The binder covered a helical surface on the globin-sensor domain-containing protein of a Planctomycetota bacterium, where a hydrophobic patch is bordered by polar and charged side chains.

Target sequence: MDQLSPKARFDALASVLQFQSAQVDSIRHSINHLLKEVSELVRMVNEAMKSEHAAAVVGDLGGEAREKMQSLLASFIMRTINCNYDEEFCNYAVEVSHADDVPPRLFSMGLTLALDFVAQTLPGQVEDRERLTDMLSAWNRLTSILRELTRK

Starting design, a 65-residue minibinder: MTDLTEAQLKRIFELVAQFNAFTYAKDGHKQGDFEKLSDEFLAELGPTDRALFRYFVDVMMGEAD

This is the structural model for those sequences.
């Protein structure tokens, strides 16, 4: 895993977790539902970053560093919802997460909050149980792949 | 973003793809300054797309109206 390119690592994890074109389609079809409510995700991230316990997770960030981390997570979300997990995306994901000034647990926290947001949001938006299950499963697999890809 | 139509949401998704291509062309694989890059991208959009993407950026930064 560590000796593979970022794209090769993504593909290996995707093969093991069965995250293929059908799952990418499930992500894509869920995006409009999630975008309707994305301000809640932003609120969840901001509250987590301001928590008096945040120092134990992401370190003690000053206001300027916190704004930079919010900007970084926003950019990561923007590229993730494009649903194109090619070499450029995978290289970006590794480079941004491994930068010296990025706390080692920032992306793990962000991905966990994103998955929680998805789990709280999609049931109220998607009535078909099979479609809902496919979307939730796809998001769980995607966030798992991205968590491993972004691990320092 | 509870009030956007389906057409507007679809357009945001298309603009996100264009923004990502724009940022890769400007900054390669590095994250860059999201607000700076979004301001540069907005300058290239027509009025309707600009208003829509600016609103989306404000939401993403916790600054929505």

Target M78 lay at the centre of the patch, with L35, V38, A74, I77 and I81 nearby. All three binder helices contacted M78. The binder's N-terminus ran alongside target K36, and the loop after its first helix reached target N91, Y92 and V96.

All structures and binding outcomes here came from computed models of the complex, not from experiments. Each candidate was made from, and compared with, the baseline, meaning the best design up to that point.

## Candidate 1: L9R

Binder L9, in helix 1, rested against target L35 and K36. With arginine in its place, computed binding went up. R9 kept both contacts and also reached target N32, forming a hydrogen bond. Its long aliphatic stem probably stood in for leucine while its tip added a polar interaction. L9R was carried forward.

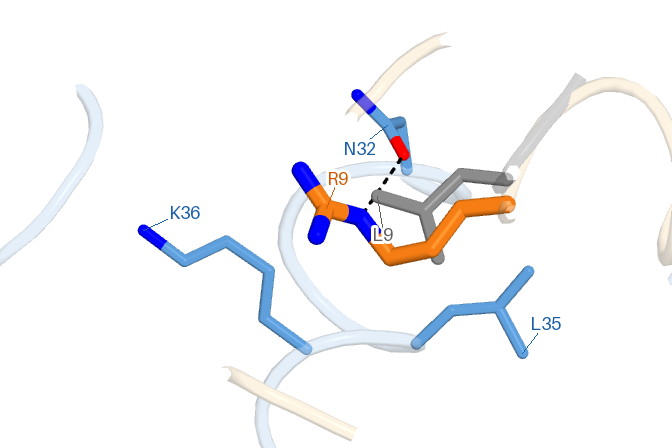
L9R beside target N32, L35 and K36, with the old side chain in gray, the new one in orange and target residues in blue. These views use one predicted model apiece and draw its polar contacts as dashes; the text counts only contacts that most of the models share.

## Candidate 2: V59I

This mutation enlarged binder V59, a helix 3 residue touching target S39. The candidate was predicted to bind worse and was dropped. I59 still met only S39, while binder M1 and M60 lost contact with target V38. The extra bulk may have disturbed neighbouring packing without finding a new partner.

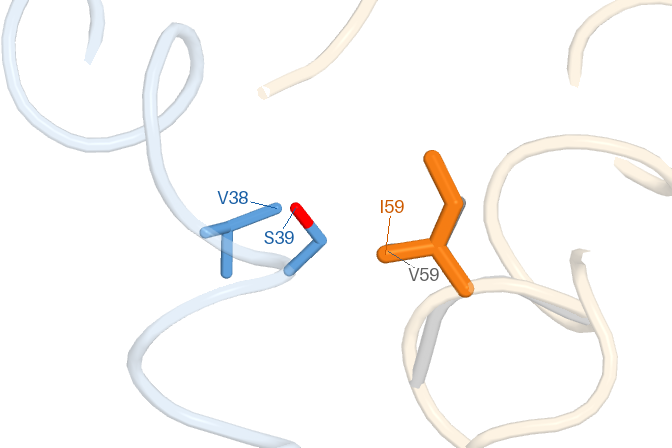
V59I with target V38 and S39.

## Candidate 3: F53L

Leucine replaced binder F53, which lay against target M78 from helix 3. By the model, the candidate was far less likely to bind, so F53 stayed. The complex could not be placed reliably, leaving the new contacts unknown. Aromatic rings pack well against methionine, and leucine may have been too small to fill the same space.

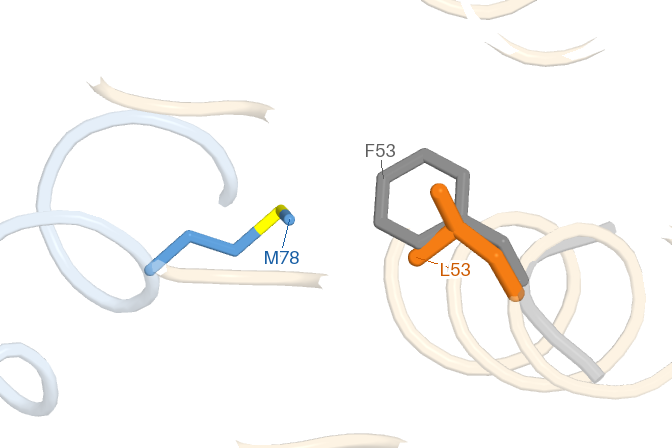
F53L with target M78.

## Candidate 4: F19P

Binder F19, which touched target M78 from helix 1, was changed to proline. Computed binding went down, and the mutation was discarded. P19 made no consistent contact, and the binder shifted, losing the hydrogen bonds from its R9 to target N32 and from its N20 to the M78 backbone. Proline removes the aromatic ring and a backbone hydrogen-bond donor, so both lost packing and helix distortion were plausible causes.

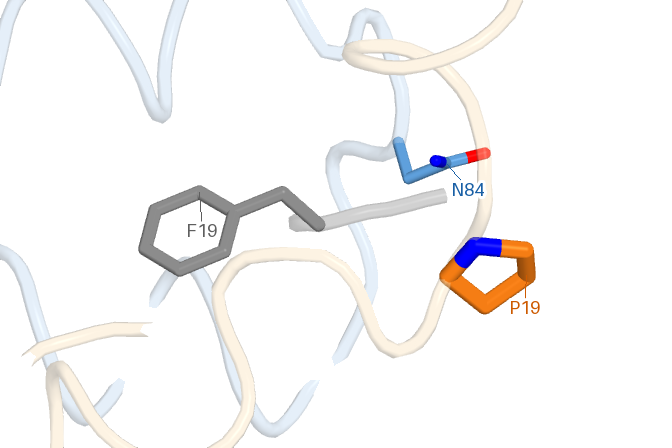
F19P near target N84, with the old binder laid onto the new pose.

## Candidate 5: M60L

Binder M60, in helix 3, sat among target V38, V42, A74 and I77. The leucine variant was predicted to bind far better. L60 exchanged the V42 contact for one with the central M78, and binder F34 regained contacts with target S71 and A74 that had been lost in candidate 1. The shorter, branched side chain probably let the helices seat more snugly. M60L joined the baseline.

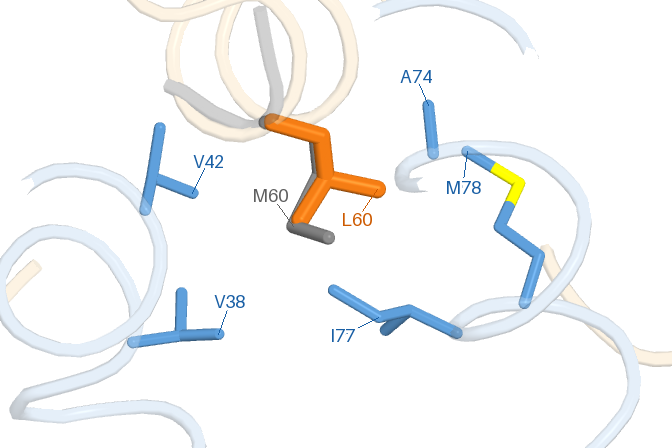
M60L among target V38, V42, A74, I77 and M78.

## Candidate 6: F56I

Isoleucine replaced binder F56, whose ring spanned target L35, M78 and I81 from helix 3. The change was expected to hurt binding greatly and was not kept. I56 retained L35 and M78 but no longer reached I81, and the binder's N-terminus lost its backbone hydrogen bonds to target K36. A broad ring seemed necessary to bridge this part of the patch.

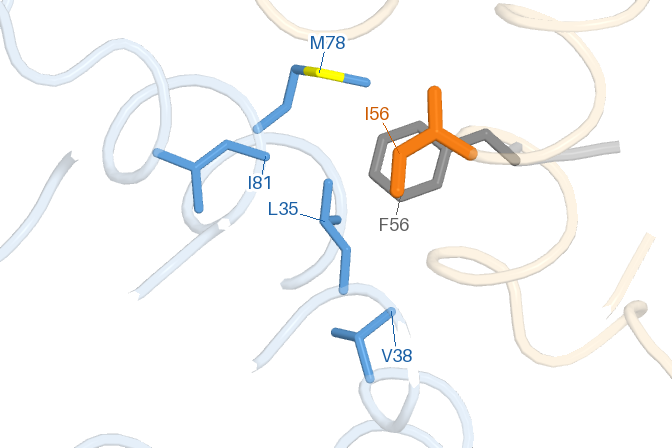
F56I with target L35, V38, M78 and I81.

## Candidate 7: T2R

Binder T2, in the N-terminal loop, touched target K36 and shared a backbone hydrogen bond with it. Arginine here made the design more likely to bind, by the model. R2 preserved the backbone bond and formed a salt bridge with target E37. That charge pairing probably explained the gain, and T2R was retained.

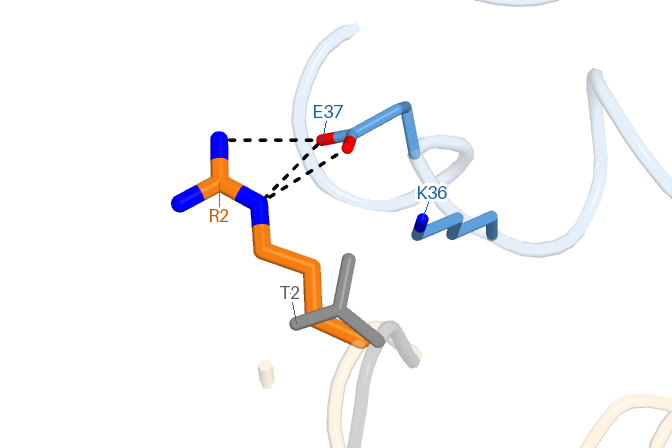
T2R with target K36 and E37.

## Candidate 8: K10M

Binder K10, in helix 1, only grazed target N32. When it became methionine, computed binding fell sharply, and the baseline stood. M10 was similarly marginal at N32, while binder M1 and R2 lost their backbone hydrogen bonds to target K36. A hydrophobic group may suit this polar edge poorly, although the local contacts did not explain so large a drop.

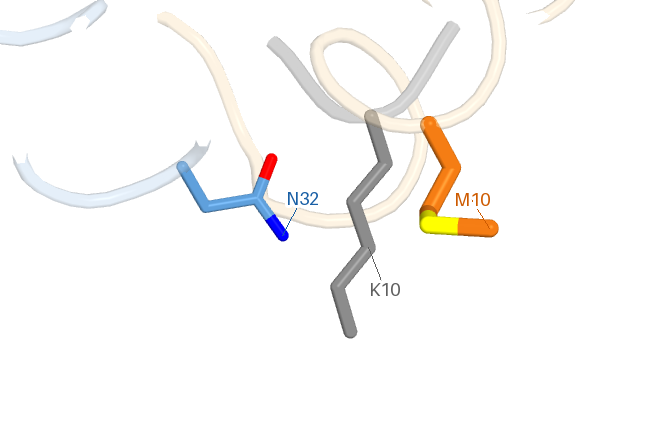
K10M with target N32.

## Candidate 9: D65E

The binder's C-terminal D65, which had only slight contact with target S39, was lengthened to glutamate. Predicted binding was essentially unchanged. E65 settled against S39, but an added contact from a presumably mobile chain end appeared to be worth little. D65 was kept.

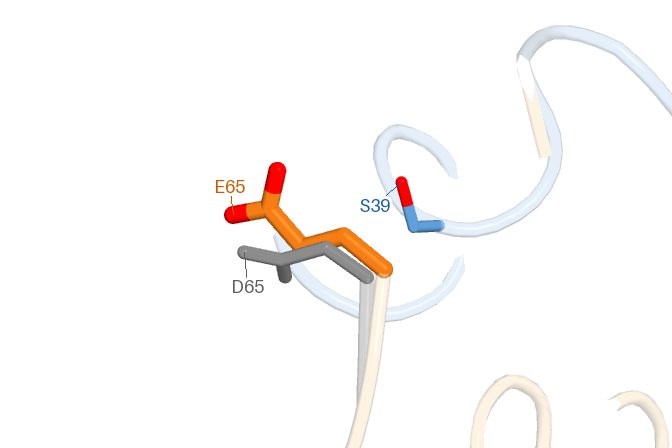
D65E with target S39.

## Candidate 10: K10D

Binder K10, at the fringe of target N32, was this time replaced by aspartate. The mutation was expected to help binding and was adopted. D10 formed a hydrogen bond with N32, and binder M1 gained a backbone hydrogen bond with target L35. Methionine had also removed the positive charge, so the benefit more likely came from adding a short, acidic hydrogen-bond acceptor than from losing lysine.

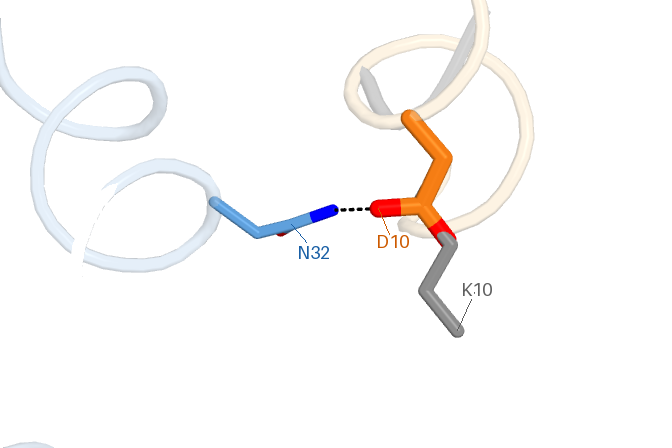
K10D with target N32.

## Candidate 11: F13L+Y55R

Two binder residues changed together: F13 in helix 1, which touched target R28 and I31, and Y55 in helix 3, which had no stable target contact. Computed binding stayed about level. L13 gave up R28 and lay against target I31, L35 and I81, while R55 found no steady partner. Binder M1 lost its contacts with L35. This pair alone could not distinguish two neutral mutations from opposing effects, and it was not adopted.

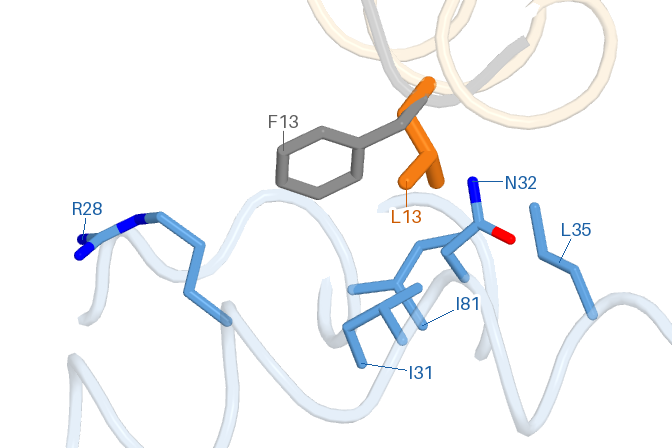
F13L, from F13L+Y55R, with target R28, I31, N32, L35 and I81.

## Candidate 12: F13L

Here the only change was leucine for binder F13, the ring against target R28 and I31. The candidate was predicted to bind about as well as the baseline, which remained in place. L13 again contacted target I31, L35 and I81, apparently an even trade of one set of packing contacts for another. The result also suggested that Y55R had contributed little.

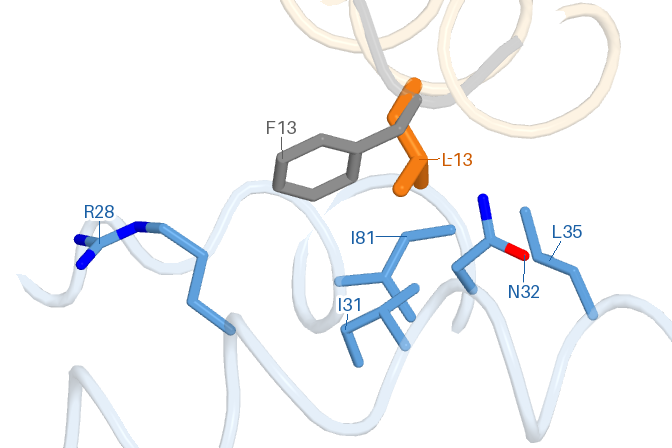
F13L with target R28, I31, N32, L35 and I81.

## Candidate 13: E35V

Valine replaced binder E35, a helix 2 residue without a persistent target contact. By the model, binding was about as likely as before. V35 merely brushed target S71, probably burying too little surface to matter. The baseline kept E35.

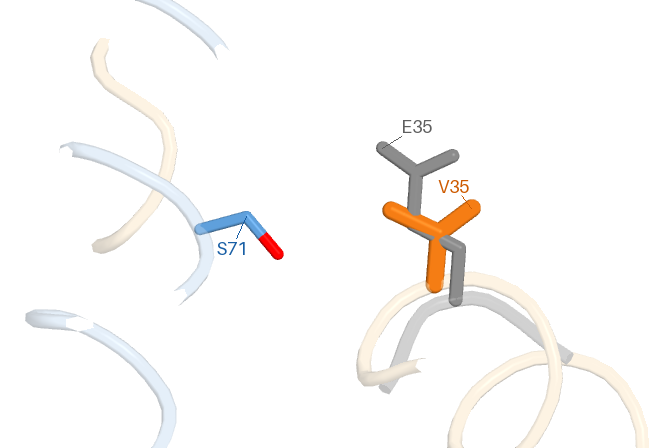
E35V with target S71.

## Candidate 14: Y24V

Binder Y24, in helix 1, leaned on target E88. Changing it to valine was expected neither to help nor to hurt binding appreciably. V24 maintained the E88 contact, suggesting that the ring and hydroxyl were dispensable here. The mutation was not carried forward.

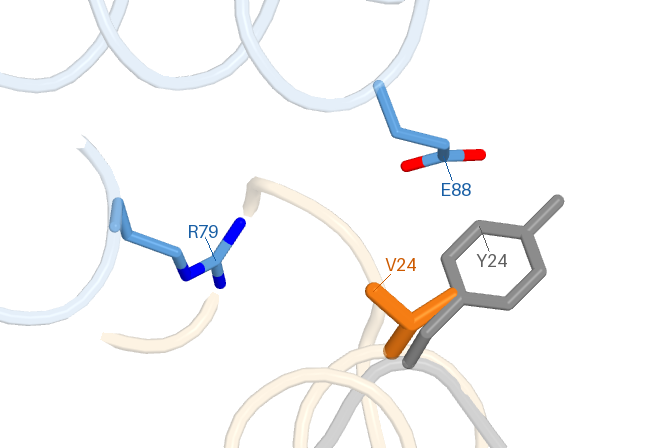
Y24V with target R79 and E88.

## Candidate 15: N20M

Binder N20, in helix 1, touched target N82 in the baseline and had hydrogen-bonded to the backbone of target M78 in the starting design. The methionine variant was predicted to bind far worse and was rejected. No dependable arrangement of the complex emerged, so the cause remained uncertain. A longer side chain without the amide's hydrogen-bonding ability may have fitted poorly so near the target backbone.

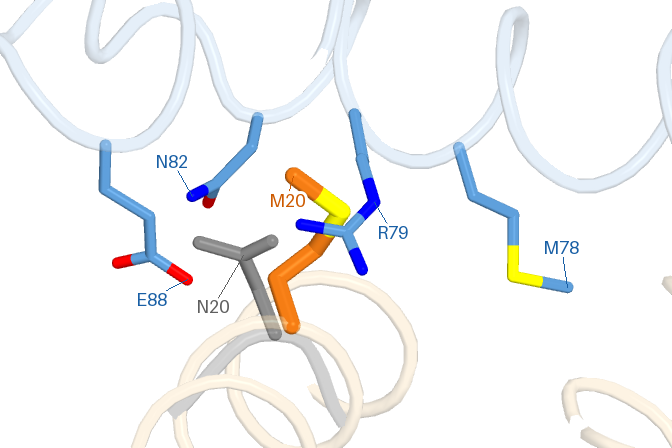
N20M laid onto the earlier design's pose, with target M78, R79, N82 and E88.

## Candidate 16: F13L+D27T

Leucine again replaced binder F13, which contacted target R28 and I31, and threonine replaced binder D27, a helix 1 residue with no lasting target contact. Computed binding rose, and both mutations entered the baseline.

L13 met target I31, L35 and I81, whereas T27 had no regular partner. New hydrogen bonds linked binder Q31 to target Y92 and the backbone of binder L60 to target Q70, although binder R9 came close to the like-charged target K36. Because F13L alone had been neutral, D27T probably contributed, either by itself or together with L13. It may have adjusted the adjoining loop, but its own contacts offered no explanation.

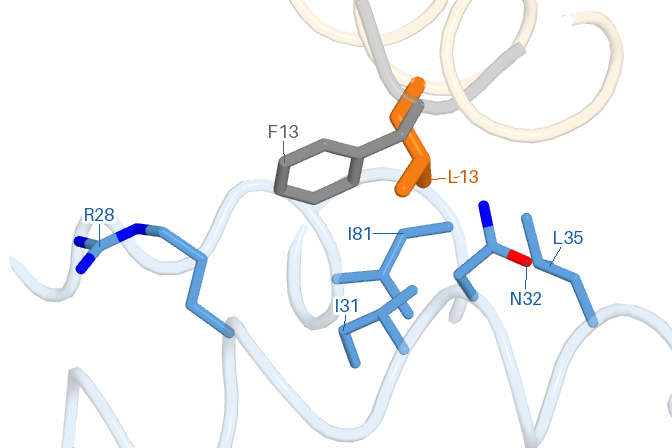
F13L, from F13L+D27T, with target R28, I31, N32, L35 and I81.

## Candidate 17: E35Q

Binder E35, now just within reach of target S71, was changed to its uncharged counterpart, glutamine. Predicted binding hardly moved, and E35 stayed. Q35 held no steady contact, and the hydrogen bond from binder L60 to target Q70 disappeared. Together with E35V, this suggested that charge at position 35 mattered little.

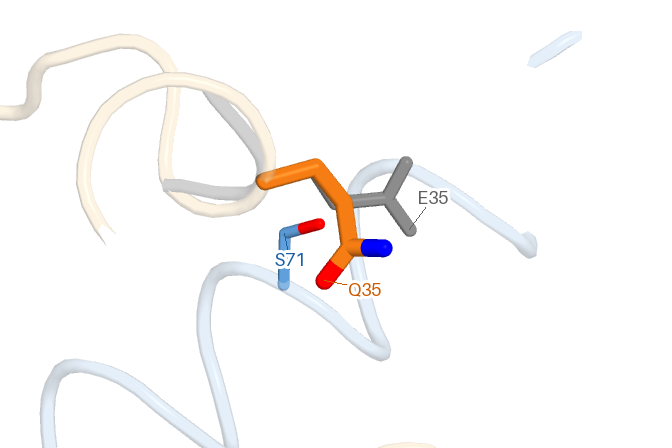
E35Q with target S71.

## The resulting design

Candidate 16 was the best overall. It carried T2R+L9R+K10D+F13L+D27T+M60L and was predicted to bind far better than the starting design, with a confidently modelled interface.

Final sequence: MRDLTEAQRDRILELVAQFNAFTYAKTGHKQGDFEKLSDEFLAELGPTDRALFRYFVDVLMGEAD

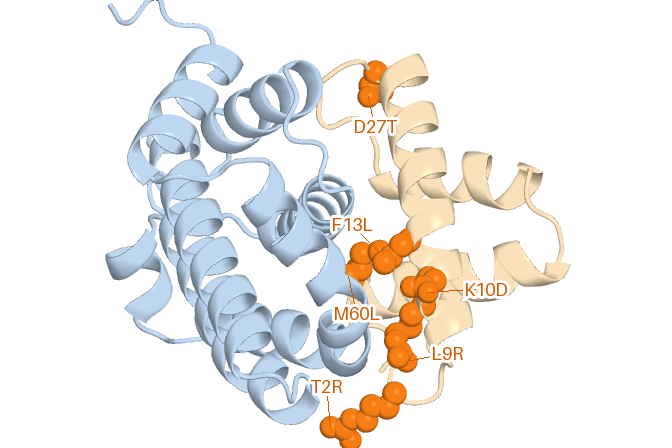
The whole final complex, with the target in pale blue, the binder in pale orange and side chains that differ from the start as orange spheres.

## What the target wanted from a binder

The predictions favored close hydrophobic packing around target M78, supplied by binder V16, F19, F34, F53, F56 and L60. Phenylalanine was strongly preferred over the smaller aliphatic residues tried at binder positions 53 and 56, and leucine over methionine at 60. Position 13 accepted either phenylalanine or leucine.

Around that core, the models favored polar side chains matched to nearby partners: binder R2 for target E37, and binder R9 and D10 for target N32. Backbone hydrogen bonds between the binder's N-terminus and target K36 also accompanied the better designs. T27 was favored alongside L13 but was never tested alone, while the mutations tried at binder positions 24, 35, 55 and 65 made little difference.

The predictions argued against shrinking the binder's rings at 53 and 56, placing proline in the helix at 19, enlarging V59 to isoleucine, and putting methionine at the polar positions 10 and 20.